Side-chain edits in a minibinder against a Paenibacillus uliginis dehydrogenase

The target was a dehydrogenase from Paenibacillus uliginis, related to the short-chain alcohol dehydrogenases.

Target sequence: MYEDLRGKVVFITGTGSGIGRSTALSFARQCASIFVVDLYETEGKRTIEECESLGGKGAFRKADVSIGSEVEEAVSTCLRTFQRIDIGVNNAGICIGGLTAKCNEEDFDNVISVNLKGTWLCMKHEIQAMTLQGRGVIIKYCFNCWTRERALLDNYLESGQQEAFRQVVAEIFD

Starting binder sequence: DIHMYALILEFEPDPDADGADGEVVFKARVIDLDLDTGEQIIRDAVMVRHDDGTVTLNFVDDN

Modelled complex:
């Protein structure tokens, strides 16, 4: 008899597509409870339906991870619904194609706000909850995209996210 | 052309913990995982939740 993730709660952002959705389904197959945060309600609720069909429990909260009060409310709702957070998957992010020199400032600011600030906000609130419980795991997926032009905005920003993640860990904890 | 990484923070109670009153000490790791190759860079750390609710993390290395 193998232990599974029954009784564990996964807080996951950005599940409408790709690795975020696949991650949510993988945890649901292990009988974890899945709390989905997405900017788009239809996609988030579809992911919850899929998780429930695989044996997991699910709940959804619409939130823009770049907005601190929305992240705080999403974490609070997860705690009210499932009483804990064991695993945080901070997958929400946006991609804006193009060479760094051609990226307009608005697109750059938006990517920073979602991909960098949003990761920091989620980690902050997840860690606060998890340290009261005594343990936790936080996962952030990052991408490097290579083309003939060698510098997509996404690739540049993902490298910055890896450094920002390490800096955020250091700053939050000292 | 897409190369994926995962950055992972894991922590759990430190069984040898000698935290100050009101503090909780965790052993922690920060893992840089290359999802294409499976290669990892692991940094060990000590994480502390203080009496006022703040959390600090200090890497364990020789720098």
């Amino acid at each position: 008899m193998y232990e599974d993730l029954r009784g564990k709660v996964v807080f996951i952002t950005g599940t409408g597509s790709g690795i975020g959705r696949s991650t949510a389904l993988s945890f649901a197959r292990q009988c974890a409870s899945i709390f989905v945060v997405d900017l788009y309600e239809t996609e988030g609720k579809r992911t919850i339906e899929e998780c429930e069909s695989l044996g997991g429990k699910g709940a959804f909260r619409k939130a823009d991870v770049s907005i601190g009060s929305e992240v705080e409310e999403a974490v609070s709702t997860c705690l009210r619904t499932f009483q804990r957070i064991d695993i945080g998957v901070n997958n929400a992010g946006i991609c804006i194609g193009g060479l760094t020199a051609k990226c307009n400032e608005e697109d750059f600011d938006n990517v920073i706000s979602v991909n960098l600030k949003g990761t920091w906000l989620c980690m902050k609130h997840e860690i606060q909850a998890m340290t009261l419980q005594g343990r936790g795991v936080i996962i952030k997926y990052c991408f490097n995209c290579w083309t003939r032009e060698r510098a997509l905005l996404d690739n540049y920003l993902e490298s910055g996210q890896q450094e920002a993640f390490r800096q955020v860990v250091a700053e939050i904890f000292d | 052309d897409i190369h994926m990484y995962a950055l992972i923070l894991e922590f759990e109670p430190d069984p040898d913990a000698d935290g100050a009153d009101g503090e909780v000490v965790f052993k922690a790791r920060v893992i840089d995982l290359d999802l294409d190759t499976g290669e990892q860079i692991i940094r060990d750390a000590v994480m502390v939740r203080h009496d006022d609710g703040t959390v600090t993390l200090n890497f364990v290395d020789d720098n």

Every structure and binding effect described here was computed, and however reasonable they may seem, none was measured.

Design 1 changed the binder's Phe26 to Gln. In the starting sequence, this second-strand residue lay against Thr131 and Gly134 of the target, where a helix ends in a loop. The edit was computed to be strongly unfavorable. No reliable complex could be modelled, so the contacts of the glutamine were unknown. A flat aromatic ring probably covers this shallow patch better than a flexible, polar amide can.

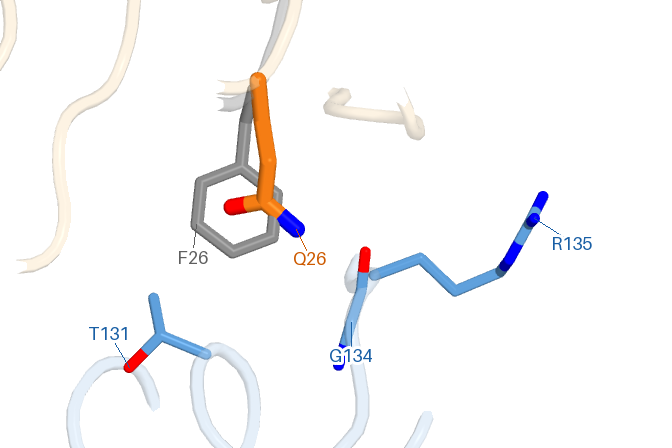
Phe26 to Gln, overlaid on the parent complex near target Thr131, Gly134 and Arg135, with the old side chain gray, the new one orange and target residues blue. The close-ups each come from a single predicted structure, whose polar contacts are dashed; the text goes by what most predictions agree on, which may be fewer bonds.

Design 2 combined Ile2 to Lys, Leu35 to Pro, Met47 to Ala and Leu57 to Phe. The loop residue Ile2 had touched target Phe143 and Cys145, and Leu35, in another loop, target Tyr141. Met47 and Leu57 had both rested on target Phe173, with Leu57 also hydrogen bonding to its backbone. Predicted binding was greatly reduced, and the binder's position became uncertain. Several nonpolar contacts had been altered at once, so no single edit could be blamed.

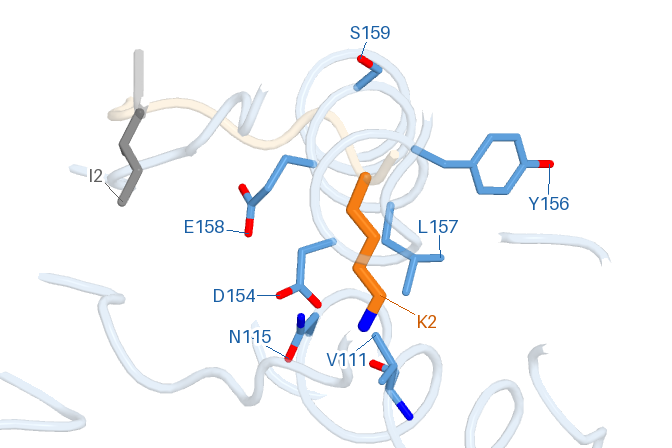
Ile2 to Lys, overlaid on the parent complex, with target residues including Val111, Asn115, Asp154 and Tyr156.

Design 3 carried Phe11 to Trp, Glu12 to Arg, Phe26 to Gln and Met47 to His. In the binder's first strand, Phe11 had contacted target Met130, Thr131, Arg135 and Gly136, and Glu12 had formed a salt bridge with target Arg135. Phe26 and Met47 had the contacts already described. This design was predicted to bind much worse and gave no dependable arrangement. Placing one arginine beside another may have caused repulsion, but the Phe26 edit had been enough for a large predicted loss on its own.

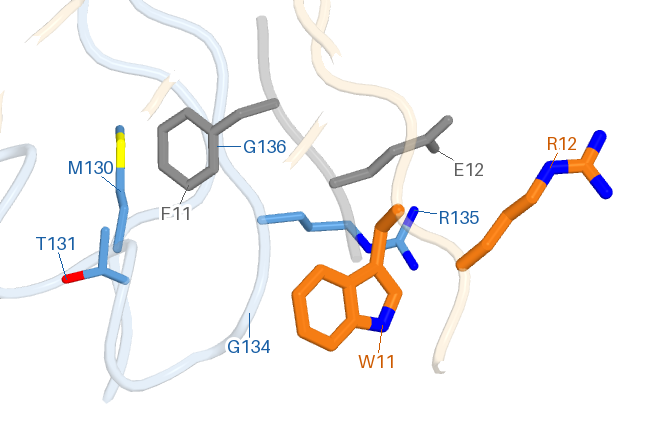
Phe11 to Trp and Glu12 to Arg, overlaid on the parent complex near target Met130, Thr131, Arg135 and Gly136.

Design 4 changed only Ile2 to Leu, at the loop position that touched target Phe143 and Cys145. The edit was predicted to be about neutral, and the starting design remained the parent sequence. Leucine kept the contact with Cys145 but not the one with Phe143. The two side chains match in size and are similarly hydrophobic, so the exact branching appeared to matter little here.

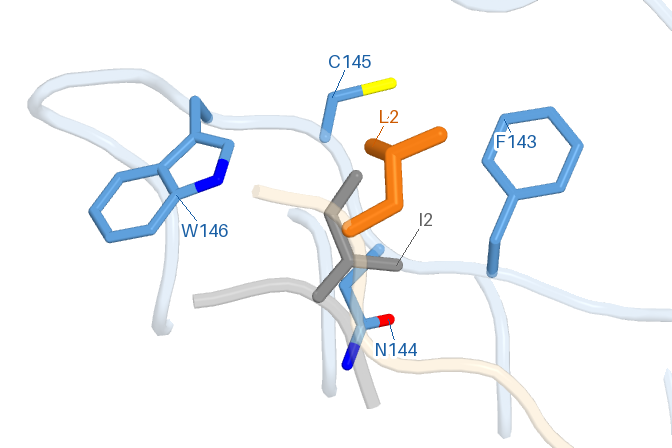
Ile2 to Leu beside target Phe143, Asn144, Cys145 and Trp146.

In design 5 the edit was Ile8 to Met. Ile8 sat in the first binder strand, against Ile139 of the target strand with which it paired. Predicted binding was sharply reduced, and the complex could not be modelled with confidence. Isoleucine branches at its beta carbon, which favors an extended backbone and presents a compact surface. Methionine, although also nonpolar, is unbranched and flexible and may have supported the pairing less well.

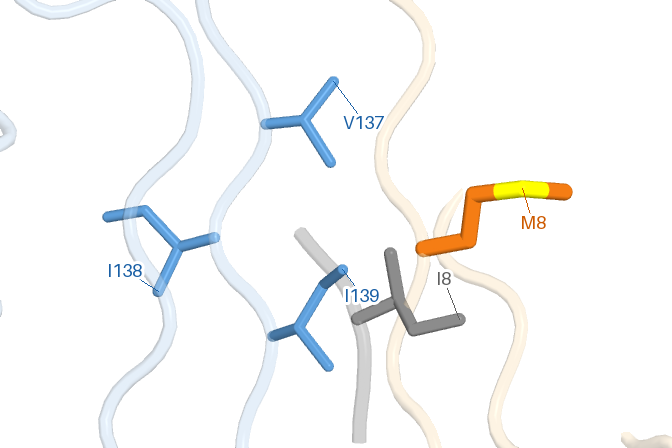
Ile8 to Met, overlaid on the parent complex beside target Val137, Ile138 and Ile139.

Design 6 brought together Asp1 to Ser, Pro13 to Val, Asp32 to Asn and Leu57 to Phe. Asp1 had made a backbone hydrogen bond with target Trp146, and Pro13 had lain against target Gly134 and Arg135. Asp32 had formed a salt bridge with target Arg166, while Leu57 had held target Phe173. The combination was computed to be highly unfavorable. With no trustworthy structure, the effects of the individual edits could not be separated.

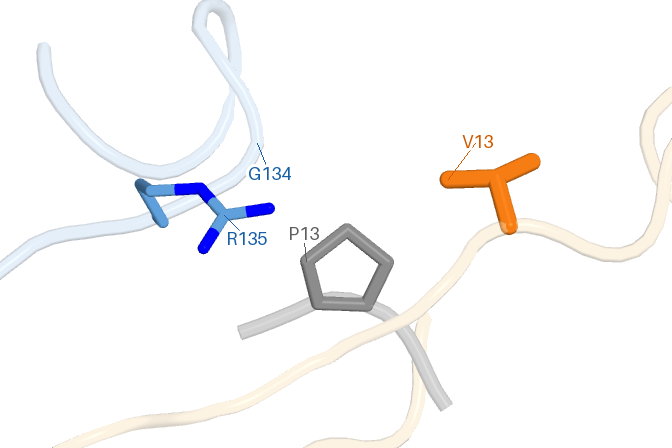
Pro13 to Val, overlaid on the parent complex near target Gly134 and Arg135.

Design 7 made the edit Pro13 to Val alone, at the end of the first binder strand beside target Gly134 and Arg135. Predicted binding was improved, and this design became the parent sequence. Val13 still touched Gly134 and now also formed a backbone hydrogen bond with it, although the salt bridge between binder Glu12 and target Arg135 was lost. Proline has no amide hydrogen to donate and fits poorly in a regular strand. Valine supplies that hydrogen and favors strands, so it probably helped by extending the pairing between the chains.

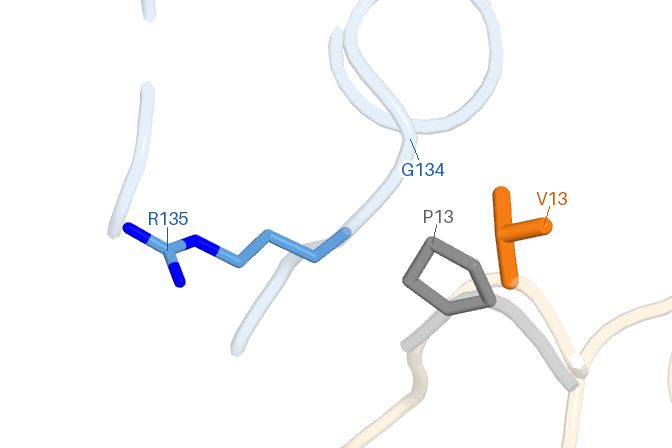
Pro13 to Val beside target Gly134 and Arg135.

Design 8 changed Ala6 to Tyr in the first strand, where the alanine methyl group met target Tyr141. It was predicted to bind far worse than the new parent sequence, and no clear binding mode emerged. A large ring may not have found room so close to the target's own tyrosine without disturbing the paired backbones.

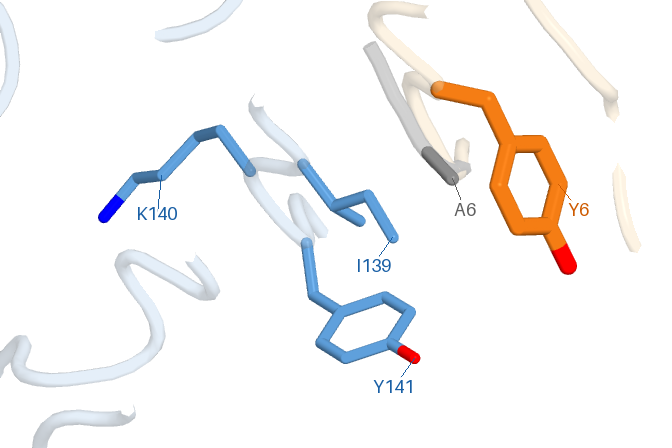
Ala6 to Tyr, overlaid on the parent complex near target Ile139, Lys140 and Tyr141.

Design 9 contained Asp1 to Gly, Ile2 to Met, Met47 to Arg and Thr56 to Arg. In the parent sequence, Ile2 rested on target Phe143. The others made only glancing contacts with the target: Asp1 with Cys145, Met47 with Thr131 and Phe173, and Thr56 with Phe173. Together the edits were predicted to be strongly deleterious, leaving the binder without a well-defined placement. Arginines near the nonpolar Phe173 may have been a poor match, though neither was examined alone.

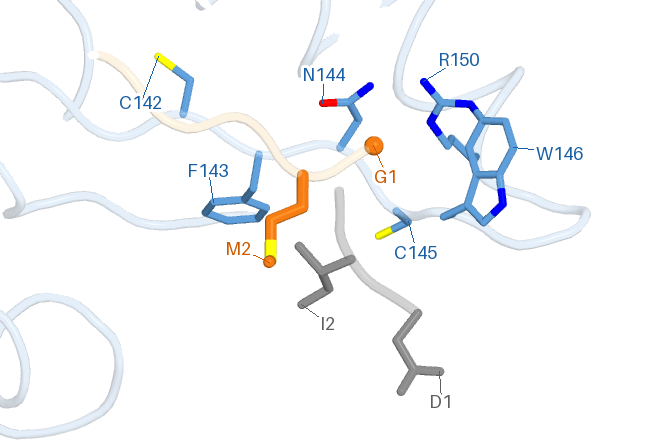
Ile2 to Met and Asp1 to Gly, overlaid on the parent complex near target Phe143, Asn144, Cys145 and Trp146.

Design 10 isolated Asp1 to Ser, at the terminal residue that only grazed target Cys145. Predicted binding was greatly reduced, and the model of the complex was unreliable. The edit removed a negative charge, but so slight an original contact did not explain so large an effect.

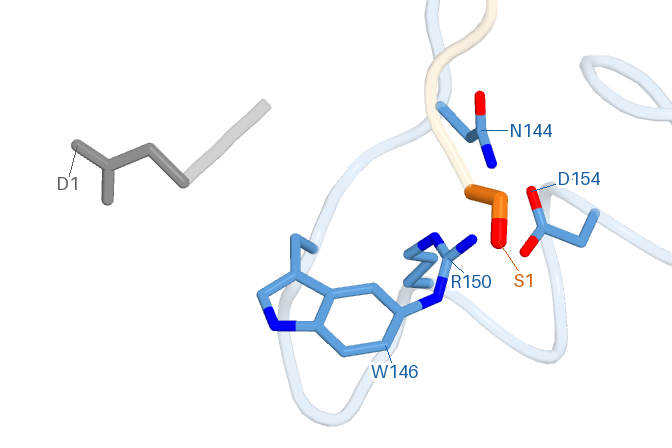
Asp1 to Ser, overlaid on the parent complex near target Asn144, Trp146, Arg150 and Asp154.

Design 11 changed Met47 to Gln in the third strand, where methionine lightly brushed target Thr131 and Phe173. This edit was computed to be very unfavorable, with no convincing complex. Glutamine is similar in length but polar, so the position may need nonpolar character, perhaps for the binder's own packing. The marginal target contacts alone did not account for the result.

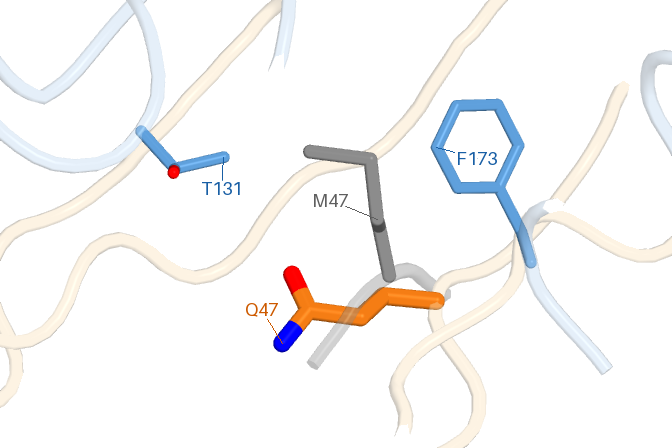
Met47 to Gln, overlaid on the parent complex near target Thr131 and Phe173.

Design 12 introduced Ala6 to Met, Ile8 to Tyr, Val30 to Trp and Thr56 to Trp. Ala6 and Ile8 had contacted target Tyr141 and Ile139, respectively. Thr56 had just reached target Phe173, and Val30 had no persistent partner on the target. The design was predicted to bind much worse and could not be placed with any certainty. Every edit added bulk, so crowding was a reasonable explanation, consistent with the earlier sensitivity of positions 6 and 8.

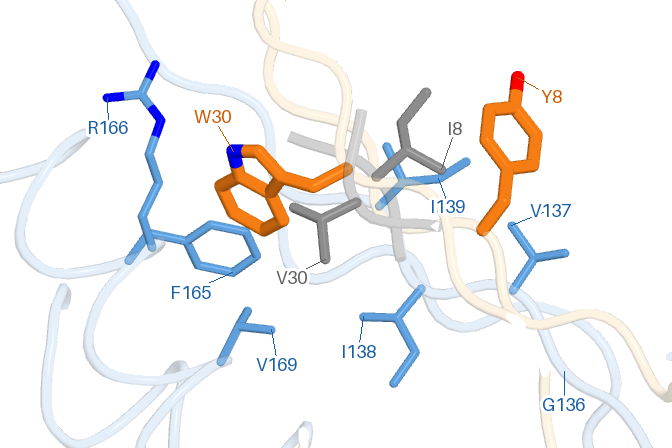
Ile8 to Tyr and Val30 to Trp, overlaid on the parent complex, with target residues including Val137, Ile139, Phe165 and Val169.

In design 13 the edit was Val55 to Ala. This fourth-strand valine leaned against Ile127 in a target helix. The change was predicted to be highly deleterious, and no reliable arrangement of the chains was found. Trimming the valine's methyl groups probably left a gap beside Ile127, and it also removed a residue that favors strand structure.

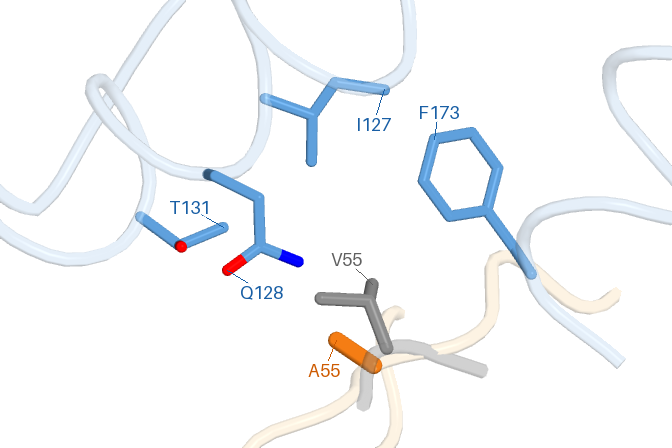
Val55 to Ala, overlaid on the parent complex near target Ile127, Gln128, Thr131 and Phe173.

Design 14 combined Asp1 to Ser, Gly19 to Pro, Asp32 to Asn and Thr54 to Arg. Asp1 had grazed target Cys145, and Asp32 had formed the salt bridge with target Arg166. Neither Gly19, in a loop, nor Thr54, in the fourth strand, had regularly touched the target. The set was computed to be favorable, and all four edits passed into the new parent sequence.

None of the new residues made a lasting target contact, and the salt bridge was gone, so the contacts did not explain the gain. Proline might have stiffened the loop, or the less negative charge might have helped, but no edit could be credited individually. Asp1 to Ser had been strongly unfavorable by itself in design 10, which suggested that its predicted effect depended on the surrounding sequence.

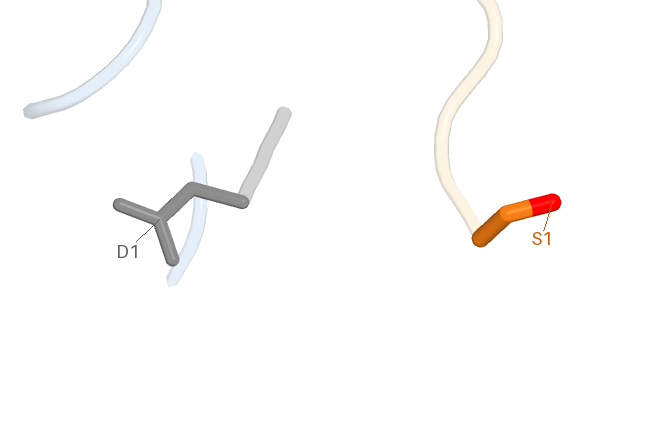
Asp1 to Ser, with the previous binder overlaid on the new complex and no target residue near enough to show.

Design 15 changed Asp21 to Pro, at a loop position with no regular target contact. Predicted binding was greatly reduced relative to design 14. Pro21 also stayed clear of the target, but the interface shifted elsewhere. Binder Phe11 lost target Thr131, and binder Phe26 lost both Thr131 and Gly134. New contacts, from binder Leu9, Phe11 and Val13 to target Ile138, Ile127 and Thr131 respectively, evidently did not compensate. Proline may have distorted the loop between the first and second strands and so displaced their aromatic rings.

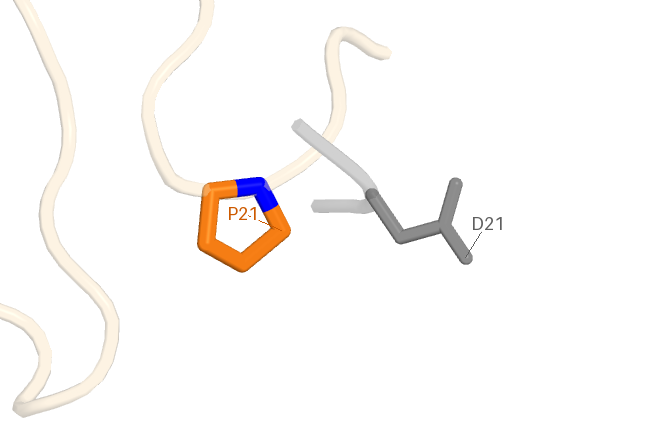
Asp21 to Pro, with the previous binder overlaid on the new complex and no target residue within drawing range.

Design 16 changed Val24 to Thr in the second strand, where valine made no sustained contact with the target. Predicted binding was essentially unchanged, and the parent sequence was retained. Threonine likewise stayed out of the interface. It has nearly the same beta-branched shape, which probably preserved the strand.

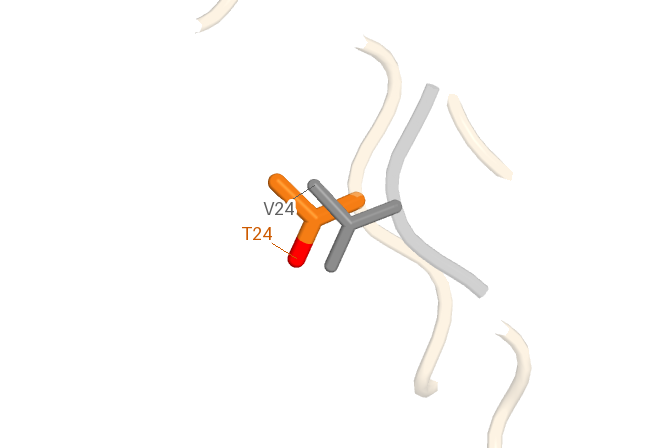
Val24 to Thr, with no target residue close enough to appear.

Design 17 carried Ala6 to Arg, Glu10 to Asp, Glu12 to Asp and Arg49 to Leu. Ala6, Glu10 and Glu12 had touched target Tyr141, Ile172 and Arg135, respectively. Arg49, in the third strand, had hydrogen bonded to target Gln128, including its backbone, and to target Thr131, while lying along Thr131 and Leu132. The design was predicted to bind far worse.

Arg6 contacted target Ile139 and Tyr141 and hydrogen bonded to the latter. Both aspartates formed salt bridges with target Arg135, and Asp10 now touched target Val137. Leu49, however, kept only a contact with Thr131, while binder Leu7 lost target Cys142 and binder Phe11 lost target Thr131. The new polar interactions apparently did not offset the lost packing and the hydrogen bonds of Arg49, although the contribution of each edit was unresolved.

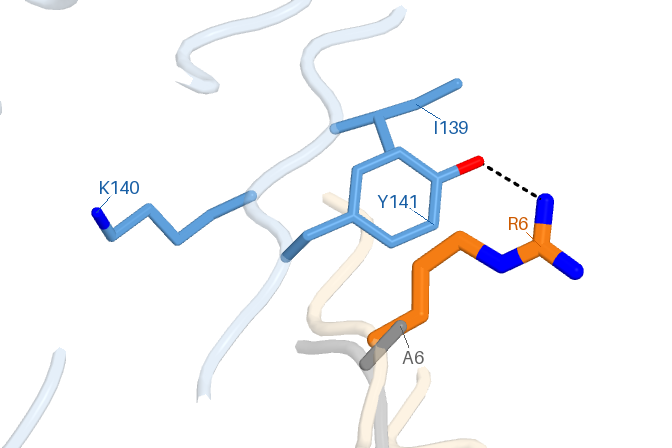
Ala6 to Arg beside target Ile139, Lys140 and Tyr141, with the previous binder overlaid on the new complex.

Design 18 comprised Tyr5 to Ile, Phe11 to Ile, Leu35 to Ile and Met47 to Ile. Tyr5 had touched target Cys142 and paired with its backbone. Phe11 had covered target Met130, Thr131, Arg135 and Gly136, with a backbone hydrogen bond to Gly136. Leu35 had met target Tyr141, and Met47 had skimmed target Thr131. The edits were computed to be strongly unfavorable, and the resulting complex was too uncertain to interpret. Isoleucine suits strands but probably could not replace the broad surface of an aromatic ring, though any of the edits might have contributed.

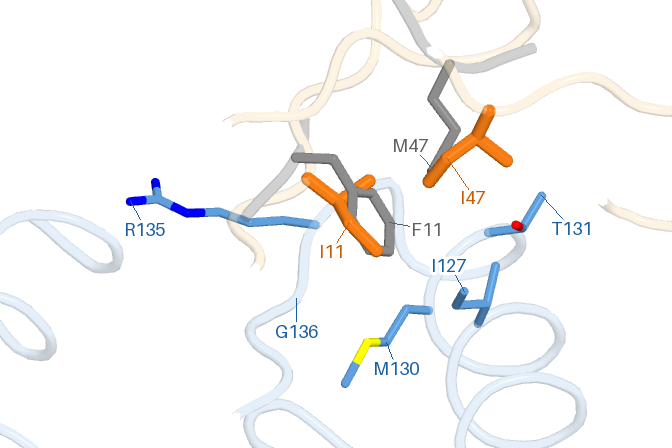
Phe11 to Ile and Met47 to Ile, with target Ile127, Met130, Thr131, Arg135 and Gly136.

Design 19 changed Asp51 to Glu, in a loop position that did not consistently reach the target. The edit was predicted to be roughly neutral and was not carried forward. Glu51 gained no stable contact, and an extra methylene group with the same charge presumably made little difference there.

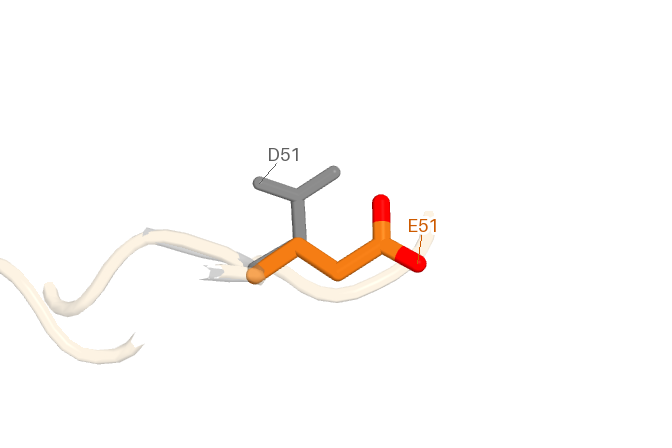
Asp51 to Glu, with the previous binder overlaid on the new complex and no target residue nearby to draw.

The best sequence overall was design 14, which was predicted to bind far better than the starting design and gave a confidently modelled interface. It carried Pro13 to Val from design 7, together with Asp1 to Ser, Gly19 to Pro, Asp32 to Asn and Thr54 to Arg.

Final binder sequence: SIHMYALILEFEVDPDADPADGEVVFKARVINLDLDTGEQIIRDAVMVRHDDGRVTLNFVDDN

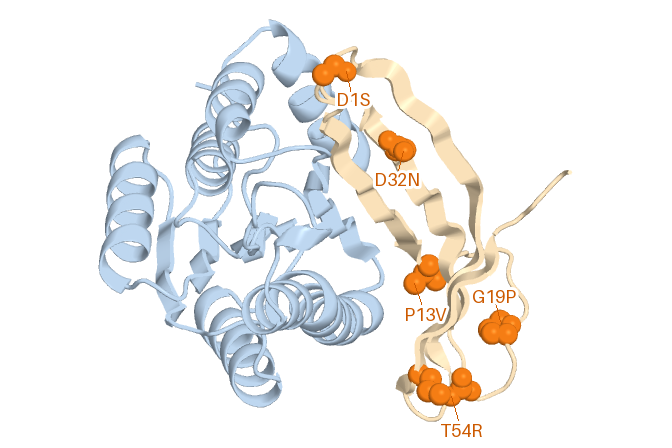
The whole final complex, with the target pale blue, the binder pale orange and the side chains that differ from the start as orange spheres.

The predictions favored a binder that paired one strand along target residues Gly134 to Asn144, through backbone hydrogen bonds from binder His3, Tyr5, Leu7, Leu9, Phe11 and Val13. Position 13 did better with valine, which can donate such a bond, than with proline. Along this strand, the favored side chains were a small alanine at position 6 against target Tyr141 and a branched isoleucine at position 8 against target Ile139.

The target surface from Ile127 to Gly136 formed the other main part of the site. Here the predictions favored an aromatic ring at binder position 26 and the full bulk of valine at position 55. Phe11 and the long, hydrogen-bonding Arg49 also appeared worth keeping, although they were only edited in combination. The changes to avoid were added bulk at position 6, methionine at 8, glutamine at 26 or 47, alanine at 55 and proline at 21. Conservative edits at positions 2, 24 and 51 were tolerated, and salt bridges to target Arg135 and Arg166 appeared to matter less to predicted binding than continuous strand pairing and close nonpolar packing.